The target was the HTH-type transcriptional repressor of iron proteins A, from Burkholderiales.

Target sequence: MPITSAIPLEFQAHDRPVDALAKDYPDGHVVRPHSHRRAQLMYASAGILEVRTDTSFWVIPPQRALWIPANVTHEVRMRGKVEMRTVYVDVERLGMAAPDVPVVIRVSALLRELILRAMSLPPDWAPRGKDALVIALLLEEVEWKSDSPLHLQVPRDARLRKIFDTYLTTPADPRSLQDWAVEVGASSRTLERRFMTEFGLPFREWRQQMRLLGALPLLGAGRPITQVALEVGYDTPSAFSTMFRRFMGVTPSEYLTRARGPE

Starting nanobody, numbered sequentially along the chain: QVQLVESGGGLVQAGGSLRLSCTASGYTSNILFMAWYRQAPGKERELVAAITRRGLTVYADSVKGRFTISRDNTKNTVSLQMDSLKPEDTAVYYCNALVRRGSSSKLDPFWGQGTQVTVSS

Predicted complex (target, then binder):
């Protein structure tokens, strides 16, 4: 069973049901598409993870983690300096109920500390005793019911893919649905129907979500909220904050306070 | 606060069985896991078994295959079934609960008074 070169050999052993890996990456680093036999709770204590599969795209800030089931091929791009703190889980060996699709996880203050504590376990830790308690608490603290605005489908329709790729690089693009319909050679009604079919969202709401995802790395890089708003296509900081709160449940300012974590 | 009451200790011959029970009362909604520890005379207290709210279990190597921990979340009771008991299992057994302190990352431990288990040869 192939294991990618992105995972150190000592973490590919099958003698423990859970392993932890801490690794730091520079801005722009790409972990090429790979898969592995263990599920992964992918977390960065600093920096932003852009994660992609054939069908899905996520932007994962430090208050979130991504659960990736066993054997799901994924690629990761680092935005900013990333402190990756990953846990690999053999779900079947633990007899644990877990999703068979990727899920965005909210990272509570306790879950964060347990993930970081797991990184301090010695490489030869035993799945018994006190070290196993850390792992058991970590897995207990994961909540599977998280709905998240941080996930978008990668569209299959070539016209939608062109639009999707544009907003990934240029979230402020001002083109209306009508402008895009002309660009891709479709009626506005046809294009809107394709957005509903592939994303479950009308174009305008979908674009707001793409702009949210574009804003997270900029906020994480420390850019002023007023500047981020303009860079992702909002005329005023107030309009940006209203959109951000609708998706994230908190203002950009509140988000940045929570992103720093406890001292 | 959380109060823990153990029961089920006693004297038993080697090879025999005992079942320990521990019931939590008070503010029990924030209990993350419950555990049994034991302490023999002259030894440090050691983990025997633990179980999370969702049923994930941890066992000490010395008791694996012989002891079974279970939890009833509706009664806030944890039980330890101890089979194939050995004289080396003789100890005071303590119930333990870890409780989340509000929304913080801090955990507060609570302990029972302990129950004696004596295994005669």
């Amino acid at each position: 069973m192939p294991i990618t070169s992105a995972i150190p050999l000592e973490f590919q052993a099958h003698d423990r049901p859970v392993d932890a890996l801490a690794k730091d990456y520079p801005d722009g680093h790409v972990v090429r598409p790979h898969s592995h036999r263990r599920a992964q709770l992918m977390y960065a204590s600093a920096g932003i993870l852009e994660v992609r599969t054939d069908t899905s795209f996520w932007v994962i800030p430090p208050q979130r983690a991504l659960w990736i089931p066993a054997n799901v091929t994924h690629e990761v791009r680092m935005r900013g300096k990333v402190e990756m703190r990953t846990v690999y889980v053999d779900v079947e060996r633990l007899g644990m109920a877990a999703p068979d699709v990727p899920v965005v996880i909210r990272v509570s203050a306790l879950l964060r500390e347990l993930i970081l504590r797991a990184m301090s376990l010695p490489p030869d830790w035993a799945p018994r005793g006190k070290d196993a308690l850390v792992i058991a608490l970590l897995l207990e603290e994961v909540e599977w019911k998280s709905d998240s605005p941080l996930h978008l489908q990668v569209p299959r329709d070539a016209r939608l893919r062109k639009i999707f790729d544009t907003y990934l690089t240029t979230p402020a693009d001002p083109r209306s649905l009508q402008d895009w319909a002309v660009e891709v050679g479709a009626s506005s009604r046809t294009l809107e129907r394709r957005f509903m079919t592939e994303f479950g969202l009308p174009f305008r709401e979908w674009r707001q979500q793409m702009r949210l995802l574009g804003a997270l790395p900029l906020l994480g890089a420390g850019r002023p909220i007023t500047q981020v708003a303009l860079e992702v296509g909002y005329d005023t900081p107030s309009a940006f904050s209203t959109m951000f709160r609708r998706f994230m449940g908190v203002t950009p300012s509140e988000y940045l306070t929570r992103a720093r974590g406890p001292e | 606060q959380v109060q823990l009451v153990e029961s089920g200790g006693g004297l038993v011959q080697a090879g025999g069985s005992l079942r320990l029970s521990c019931t939590a009362s008070g503010y029990t909604s924030n209990i993350l896991f419950m555990a049994w520890y034991r302490q023999a005379p002259g030894k440090e207290r050691e983990l025997v078994a633990a179980i999370t709210r969702r049923g994930l279990t941890v066992y000490a190597d010395s008791v694996k295959g012989r002891f079974t921990i279970s939890r009833d979340n509706t009664k806030n009771t944890v039980s330890l079934q101890m089979d194939s008991l050995k004289p080396e299992d003789t100890a005071v057994y303590y119930c333990n609960a870890l409780v989340r302190r509000g929304s913080s990352s801090k955990l507060d431990p609570f302990w029972g008074q302990g129950t004696q288990v004596t295994v005669s040869s």

All structures and binding effects described here, however plausible, were computed rather than measured.

## Mutant 1

The first mutant combined p.Arg54His, p.Tyr59Arg and p.Ser105Tyr. In the nanobody's CDR2, Arg54 had hydrogen-bonded to the backbone of target Leu139, Glu140 and Val142, while Tyr59 was peripheral. In CDR3, Ser105 had rested against target Ala109 and Glu113.

The prediction was that binding fell sharply, and the starting design remained the baseline. No reliable pose emerged. Histidine may have been too short to replace arginine, but its effect was not isolated.

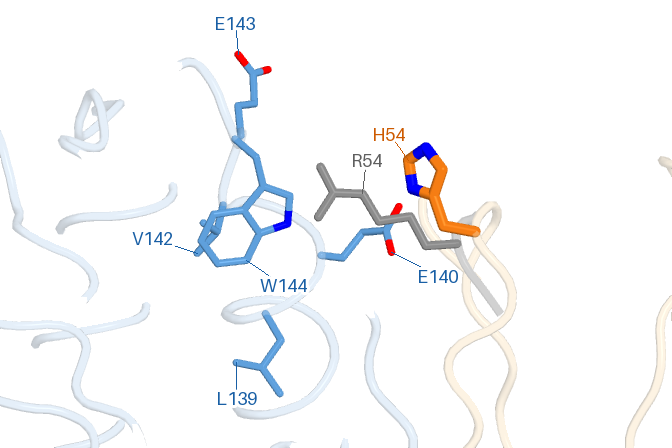
The p.Arg54His site, with the old side chain gray, the new one orange, and target residues including Leu139, Glu140 and Val142 blue. Here and below, any dashes link polar atoms that lie close in one sampled model; the discussion ignores those that don't recur across predictions.

## Mutant 2

This mutant carried p.Phe33Val, p.Tyr59Leu and p.Leu98Val. Phe33, in CDR1, had lain against target Leu133 and Leu137, whereas Tyr59 and CDR3's Leu98 only grazed the target.

For predicted binding, the combination was neutral, and it was not kept. Val33 still reached both leucines, and the other two positions made no consistent contact, suggesting that this hydrophobic patch did not require an aromatic ring.

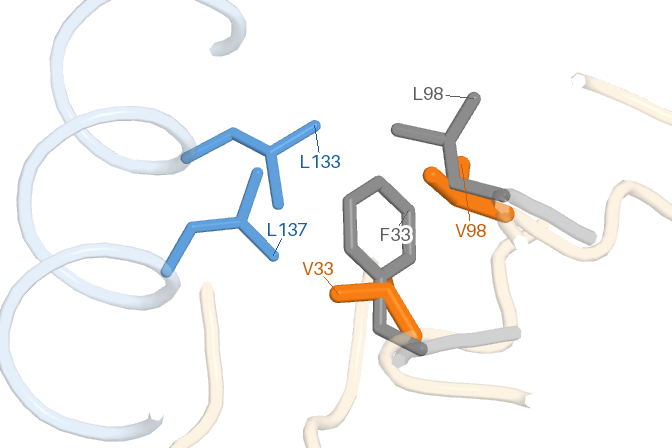
The p.Phe33Val and p.Leu98Val sites beside target Leu133 and Leu137.

## Mutant 3

The mutation p.Ser105Ala removed a hydroxyl from the CDR3 residue facing target Ala109 and Glu113.

Introduced into the baseline, it tightened predicted binding and was carried forward. Ala105 touched the same two helical residues, so new contacts did not explain the gain. A methyl group may simply have been cheaper to bury than a hydroxyl.

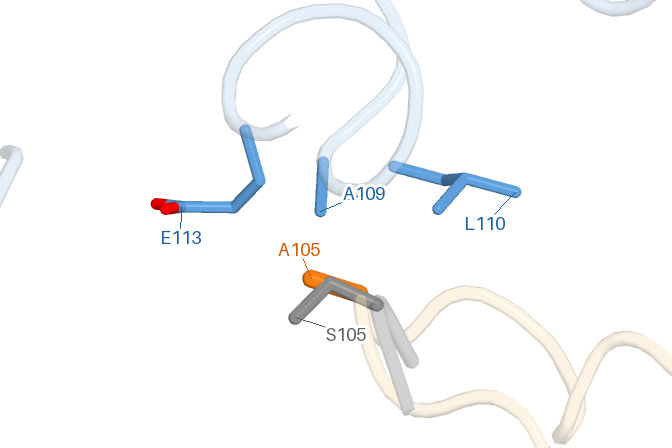
The p.Ser105Ala site with target Ala109, Leu110 and Glu113.

## Mutant 4

In CDR2, p.Thr52Leu replaced a threonine that had touched target Ala136 and Glu140 and hydrogen-bonded to the latter.

The computed verdict was weaker binding, so the baseline stood. Leu52 added target Leu137 to its contacts but lacked the hydrogen bond, and binder Arg54 and Leu56 both lost hold of target Leu139. The larger side chain probably displaced its neighbours in the loop.

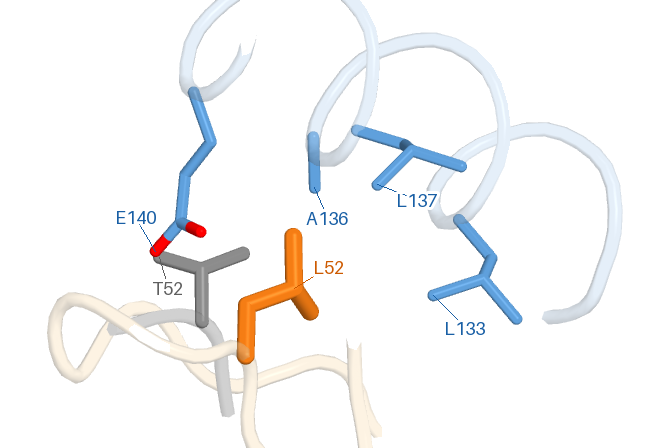
The p.Thr52Leu site with target Ala136, Leu137 and Glu140.

## Mutant 5

Next came p.Arg54Lys, p.Leu56Tyr and p.Ser103Asp. Arg54 had bonded to the target backbone around Glu140, Leu56 had leaned on target Leu139, and Ser103 in CDR3 had brushed target Ala109.

In terms of modelled binding, the set was beneficial and became the baseline. Lys54 kept the bonds to target Glu140 and Val142, and Asp103 stayed peripheral. Tyr56 spanned target Ile7, Ala136, Leu139 and Glu140. New main-chain hydrogen bonds joined binder Gly55 to target Ile7, and binder Thr57 to target Ile7 and Leu9. Recruiting the target's N-terminal segment plausibly explained the gain, although no single mutation could be credited.

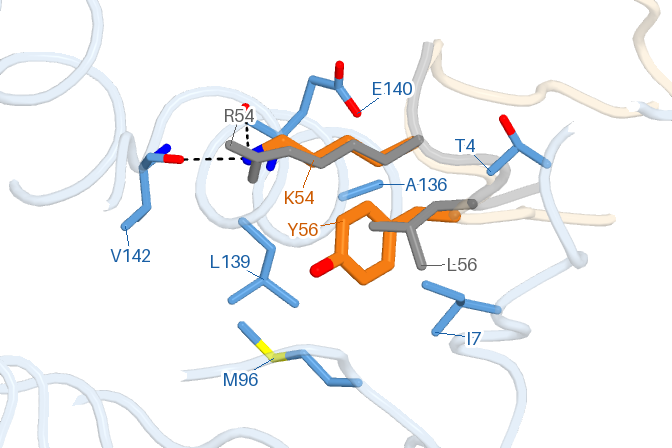
The p.Arg54Lys and p.Leu56Tyr sites among target Ile7, Ala136, Leu139, Glu140 and Val142.

## Mutant 6

Here p.Tyr56Phe accompanied p.Ser104Gly and p.Ala105Ser. Tyr56 had bridged target Ile7 and the helix bearing Glu140, Ser104 had skimmed target Ala109 and Leu110, and Ala105 had sat against target Ala109 and Glu113.

Built into the baseline, these mutations loosened predicted binding and were dropped. Phe56 retained the tyrosine's contacts and added target Met96, while Gly104 and Ser105 scarcely reached the target. The return to serine was a likely contributor, given mutant 3, though the missing tyrosine hydroxyl or glycine's flexibility could also have mattered.

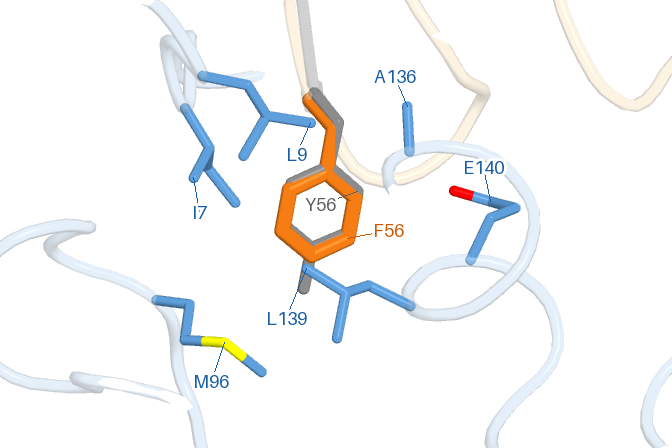
The p.Tyr56Phe site with target Ile7, Met96, Ala136, Leu139 and Glu140.

## Mutant 7

The single mutation p.Phe33Leu replaced the CDR1 ring that had contacted target Leu133 and Leu137.

The prediction was that binding rose, and this mutant became the baseline. Leu33 held only target Leu137, but binder Tyr56, Val58 and Leu107 gained contacts with target Met96, Leu133 and Leu137, respectively. A smaller hydrophobic residue may have let the surrounding surfaces settle closer together.

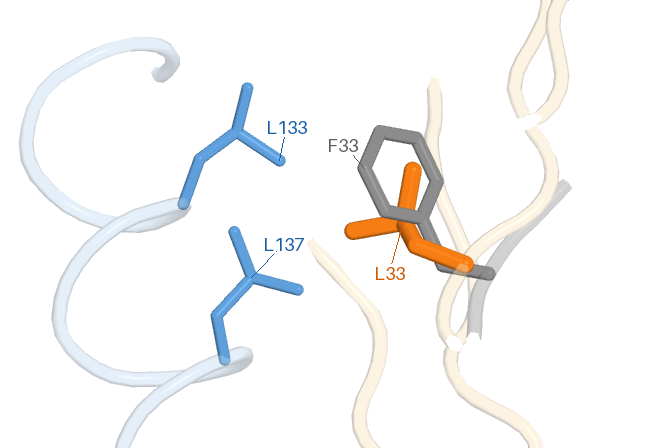
The p.Phe33Leu site beside target Leu133 and Leu137.

## Mutant 8

In CDR2, p.Thr57Ile altered a residue whose backbone had paired with target Ile7 and Leu9.

As far as computed binding went, the mutation was neutral, and threonine was retained. Ile57 had no persistent target contact. The contacts did not explain why losing those bonds cost so little.

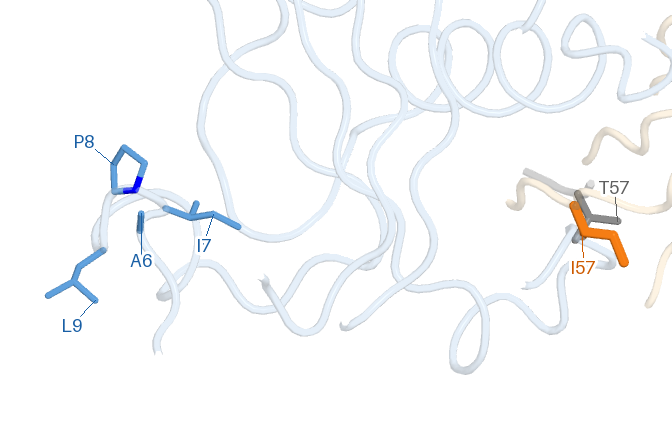
The p.Thr57Ile site alongside target Ala6, Ile7, Pro8 and Leu9.

## Mutant 9

This mutant united p.Leu33Tyr, p.Thr57Val and p.Leu107Trp. Leu33 had touched target Leu137, Thr57 had paired with the target's N-terminal segment, and Leu107 in CDR3 had nestled against target Leu110 and Leu137.

Added to the baseline, the mutations greatly loosened predicted binding and were discarded. No dependable pose was obtained. Two bulky aromatics may have crowded the area around target Leu137, although neither was tested alone.

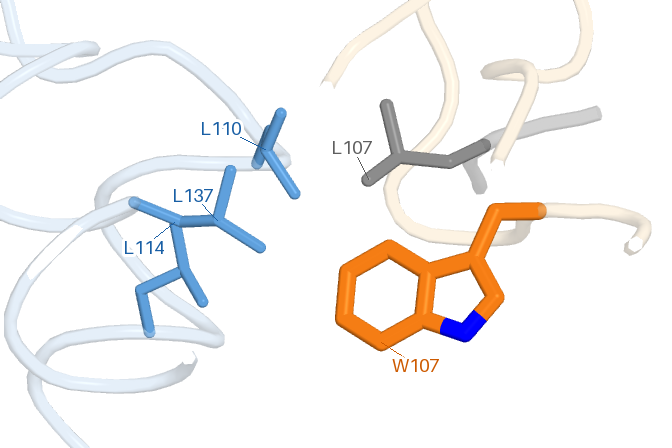
The p.Leu107Trp site with target Leu110, Leu114 and Leu137.

## Mutant 10

In CDR3, p.Arg100Tyr replaced the arginine that had formed a salt bridge with target Glu141.

The computed result was a steep fall in binding, so arginine stayed. Tyr100 lay against target Leu110 and hydrogen-bonded to its backbone. The pose shifted, and binder Thr52, Lys54 and Tyr56 lost contact with target Ala136, Val142 and Met96, respectively. New hydrophobic contacts elsewhere did not compensate, suggesting that the salt bridge helped orient the whole nanobody.

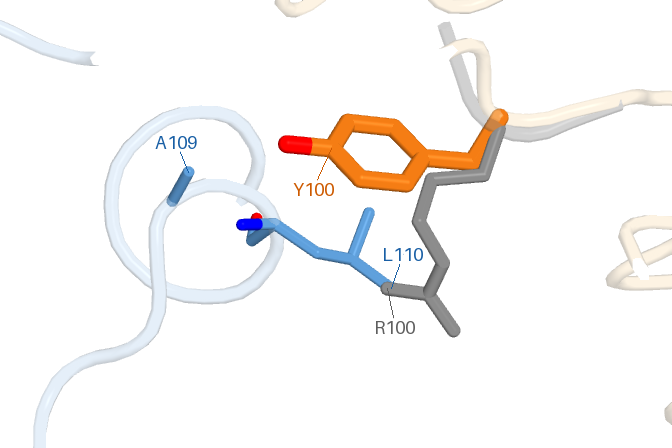
The p.Arg100Tyr site near target Ala109 and Leu110, with the old binder laid onto the new pose.

## Mutant 11

With p.Thr52Val, a methyl replaced the hydroxyl of the residue that had touched target Ala136 and hydrogen-bonded to Glu140.

For expected binding, the change was neutral and was not adopted. Val52 lost the bond but still touched both residues. Binder Arg53 and Lys54 gained hydrogen bonds, while Tyr56 lost some packing. Together with mutant 4, this suggested that size and shape mattered more here than the hydroxyl.

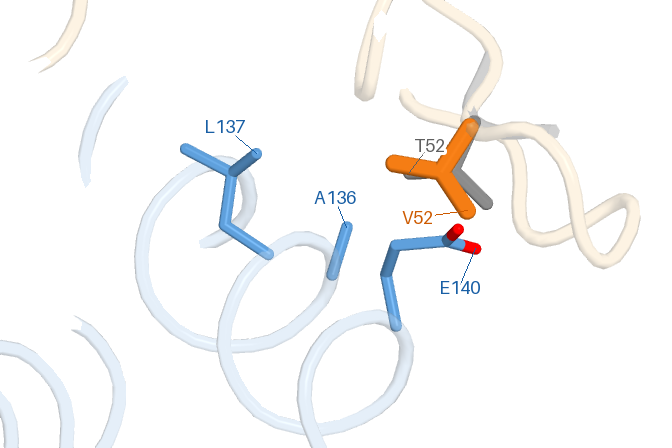
The p.Thr52Val site with target Ala136, Leu137 and Glu140.

## Mutant 12

The mutations p.Gly55Phe, p.Arg100Phe and p.Leu107Lys were made together. Gly55 had bonded to the backbone of target Ile7, Arg100 had paired with target Glu141, and Leu107 had covered target Leu110 and Leu137.

Engineered into the baseline, they severely weakened predicted binding and were set aside. No trustworthy pose remained. Losing the salt bridge and placing a charge against leucines were both plausible causes, as was restricting the glycine's backbone.

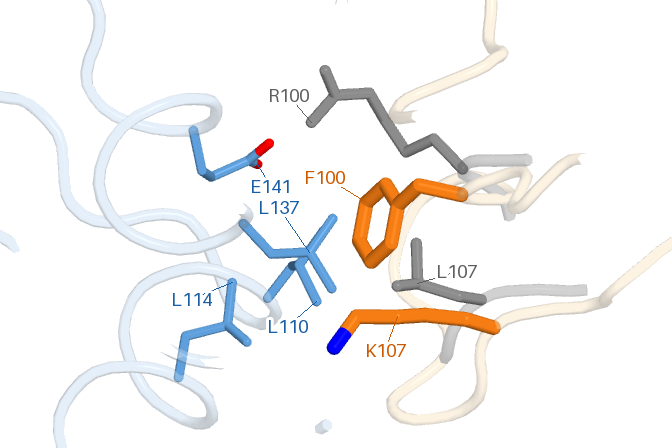
The p.Arg100Phe and p.Leu107Lys sites near target Leu110, Leu137 and Glu141, with the mutant laid onto the earlier design's pose.

## Mutant 13

The mutation p.Tyr59Phe removed the hydroxyl from a CDR2 residue that had only grazed target Gly129.

The prediction was that binding stayed level, and the baseline was unchanged. Phe59 lightly brushed target Glu10, and the backbone of binder Arg53 gained a bond to target Glu140. The hydroxyl was probably too peripheral to matter.

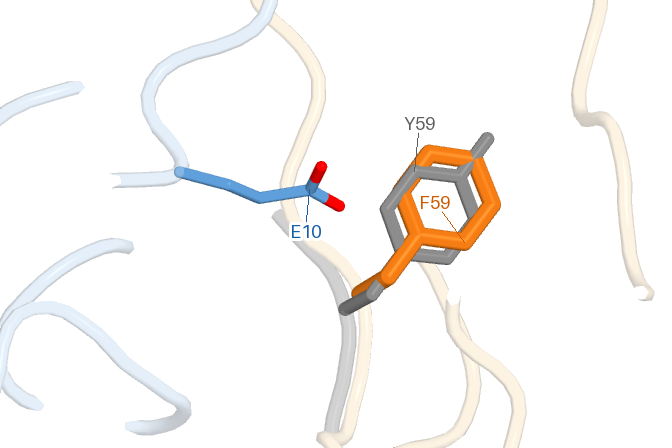
The p.Tyr59Phe site near target Glu10.

## Mutant 14

This mutant comprised p.Arg53His, p.Tyr56Ser and p.Arg100Tyr. Arg53 had made glancing contact with target Thr4 and Glu140, Tyr56 had occupied a broad patch including target Ile7, Met96 and Leu139, and Arg100 had paired with target Glu141.

For modelled binding, the combination was strongly detrimental and was not kept. His53 remained marginal, Ser56 offered only a hydrogen bond to target Glu140, and Tyr100 met target Leu110 and Glu113 in a shifted pose. Since p.Arg100Tyr alone had caused a large predicted loss, any further cost of removing the Tyr56 ring remained uncertain.

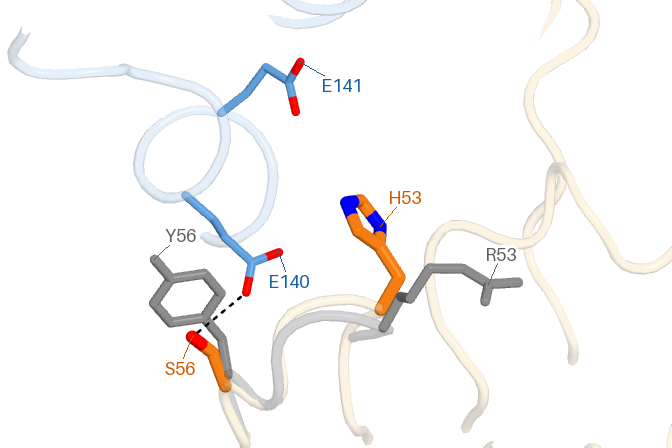
The p.Tyr56Ser and p.Arg53His sites near target Glu140 and Glu141, with the old binder laid onto the new pose.

## Mutant 15

Here p.Tyr56His joined p.Thr57Ser and p.Ala105Val. Tyr56 and Thr57 had both engaged target Ile7 and Leu9, while Ala105 had faced target Ala109 and Glu113.

Placed in the baseline, the mutations greatly loosened predicted binding and were rejected. His56 kept only target Leu139, Ser57 lost the backbone pairing, and Val105 preserved the alanine's contacts. This pointed to the CDR2 changes, without isolating either.

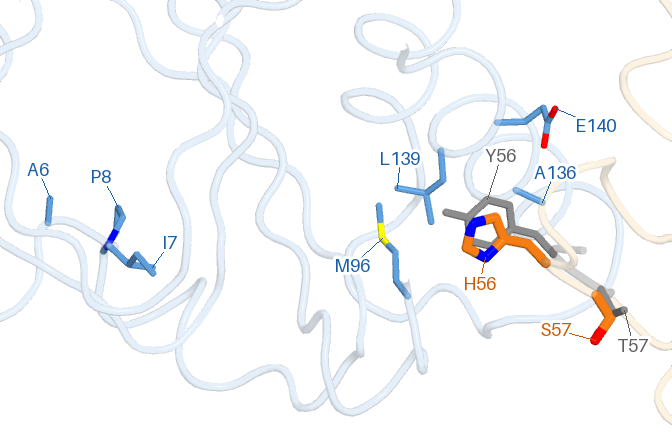
The p.Tyr56His and p.Thr57Ser sites with target Ile7, Met96, Ala136, Leu139 and Glu140.

## The resulting design

The best design was mutant 7, which carried p.Phe33Leu, p.Arg54Lys, p.Leu56Tyr, p.Ser103Asp and p.Ser105Ala. Its interface was confidently modelled, and its predicted binding was far better than that of the starting nanobody.

Final sequence: QVQLVESGGGLVQAGGSLRLSCTASGYTSNILLMAWYRQAPGKERELVAAITRKGYTVYADSVKGRFTISRDNTKNTVSLQMDSLKPEDTAVYYCNALVRRGDSAKLDPFWGQGTQVTVSS

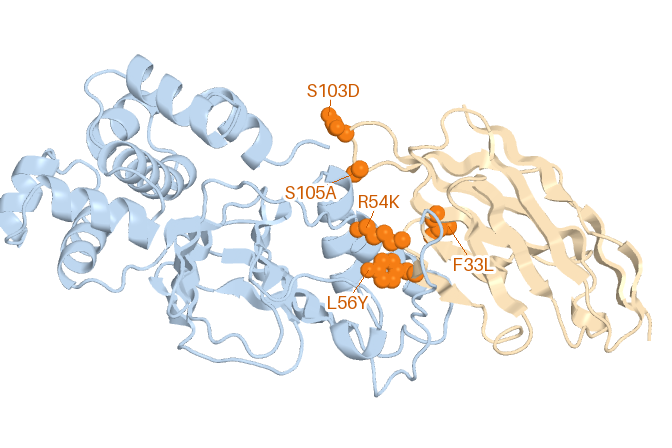
The final complex, with the target pale blue, the binder pale orange and the side chains that differ from the start as orange spheres.

The predictions favored a binder that engaged the target's helices and its N-terminal segment together. In CDR2, this meant a large aromatic, Tyr56, between those surfaces, flanked by backbone pairing from Gly55 and Thr57. The long, basic Lys54 reached the backbone of target Glu140 and Val142, while Arg100 in CDR3 supplied a positive charge for target Glu141.

Against target Leu110, Leu133 and Leu137, the favored design presented aliphatic side chains at binder positions 33, 47, 58 and 107. Compact residues suited positions 52 (threonine or valine) and 105 (alanine), whereas side chains at 57 and 59 tolerated some change. The predictions argued most directly against trading Arg100 for an aromatic or enlarging position 52. With less certainty, because the mutations came in groups, they also disfavored histidine at 54, smaller polar residues at 56, and bulk or charge at 107.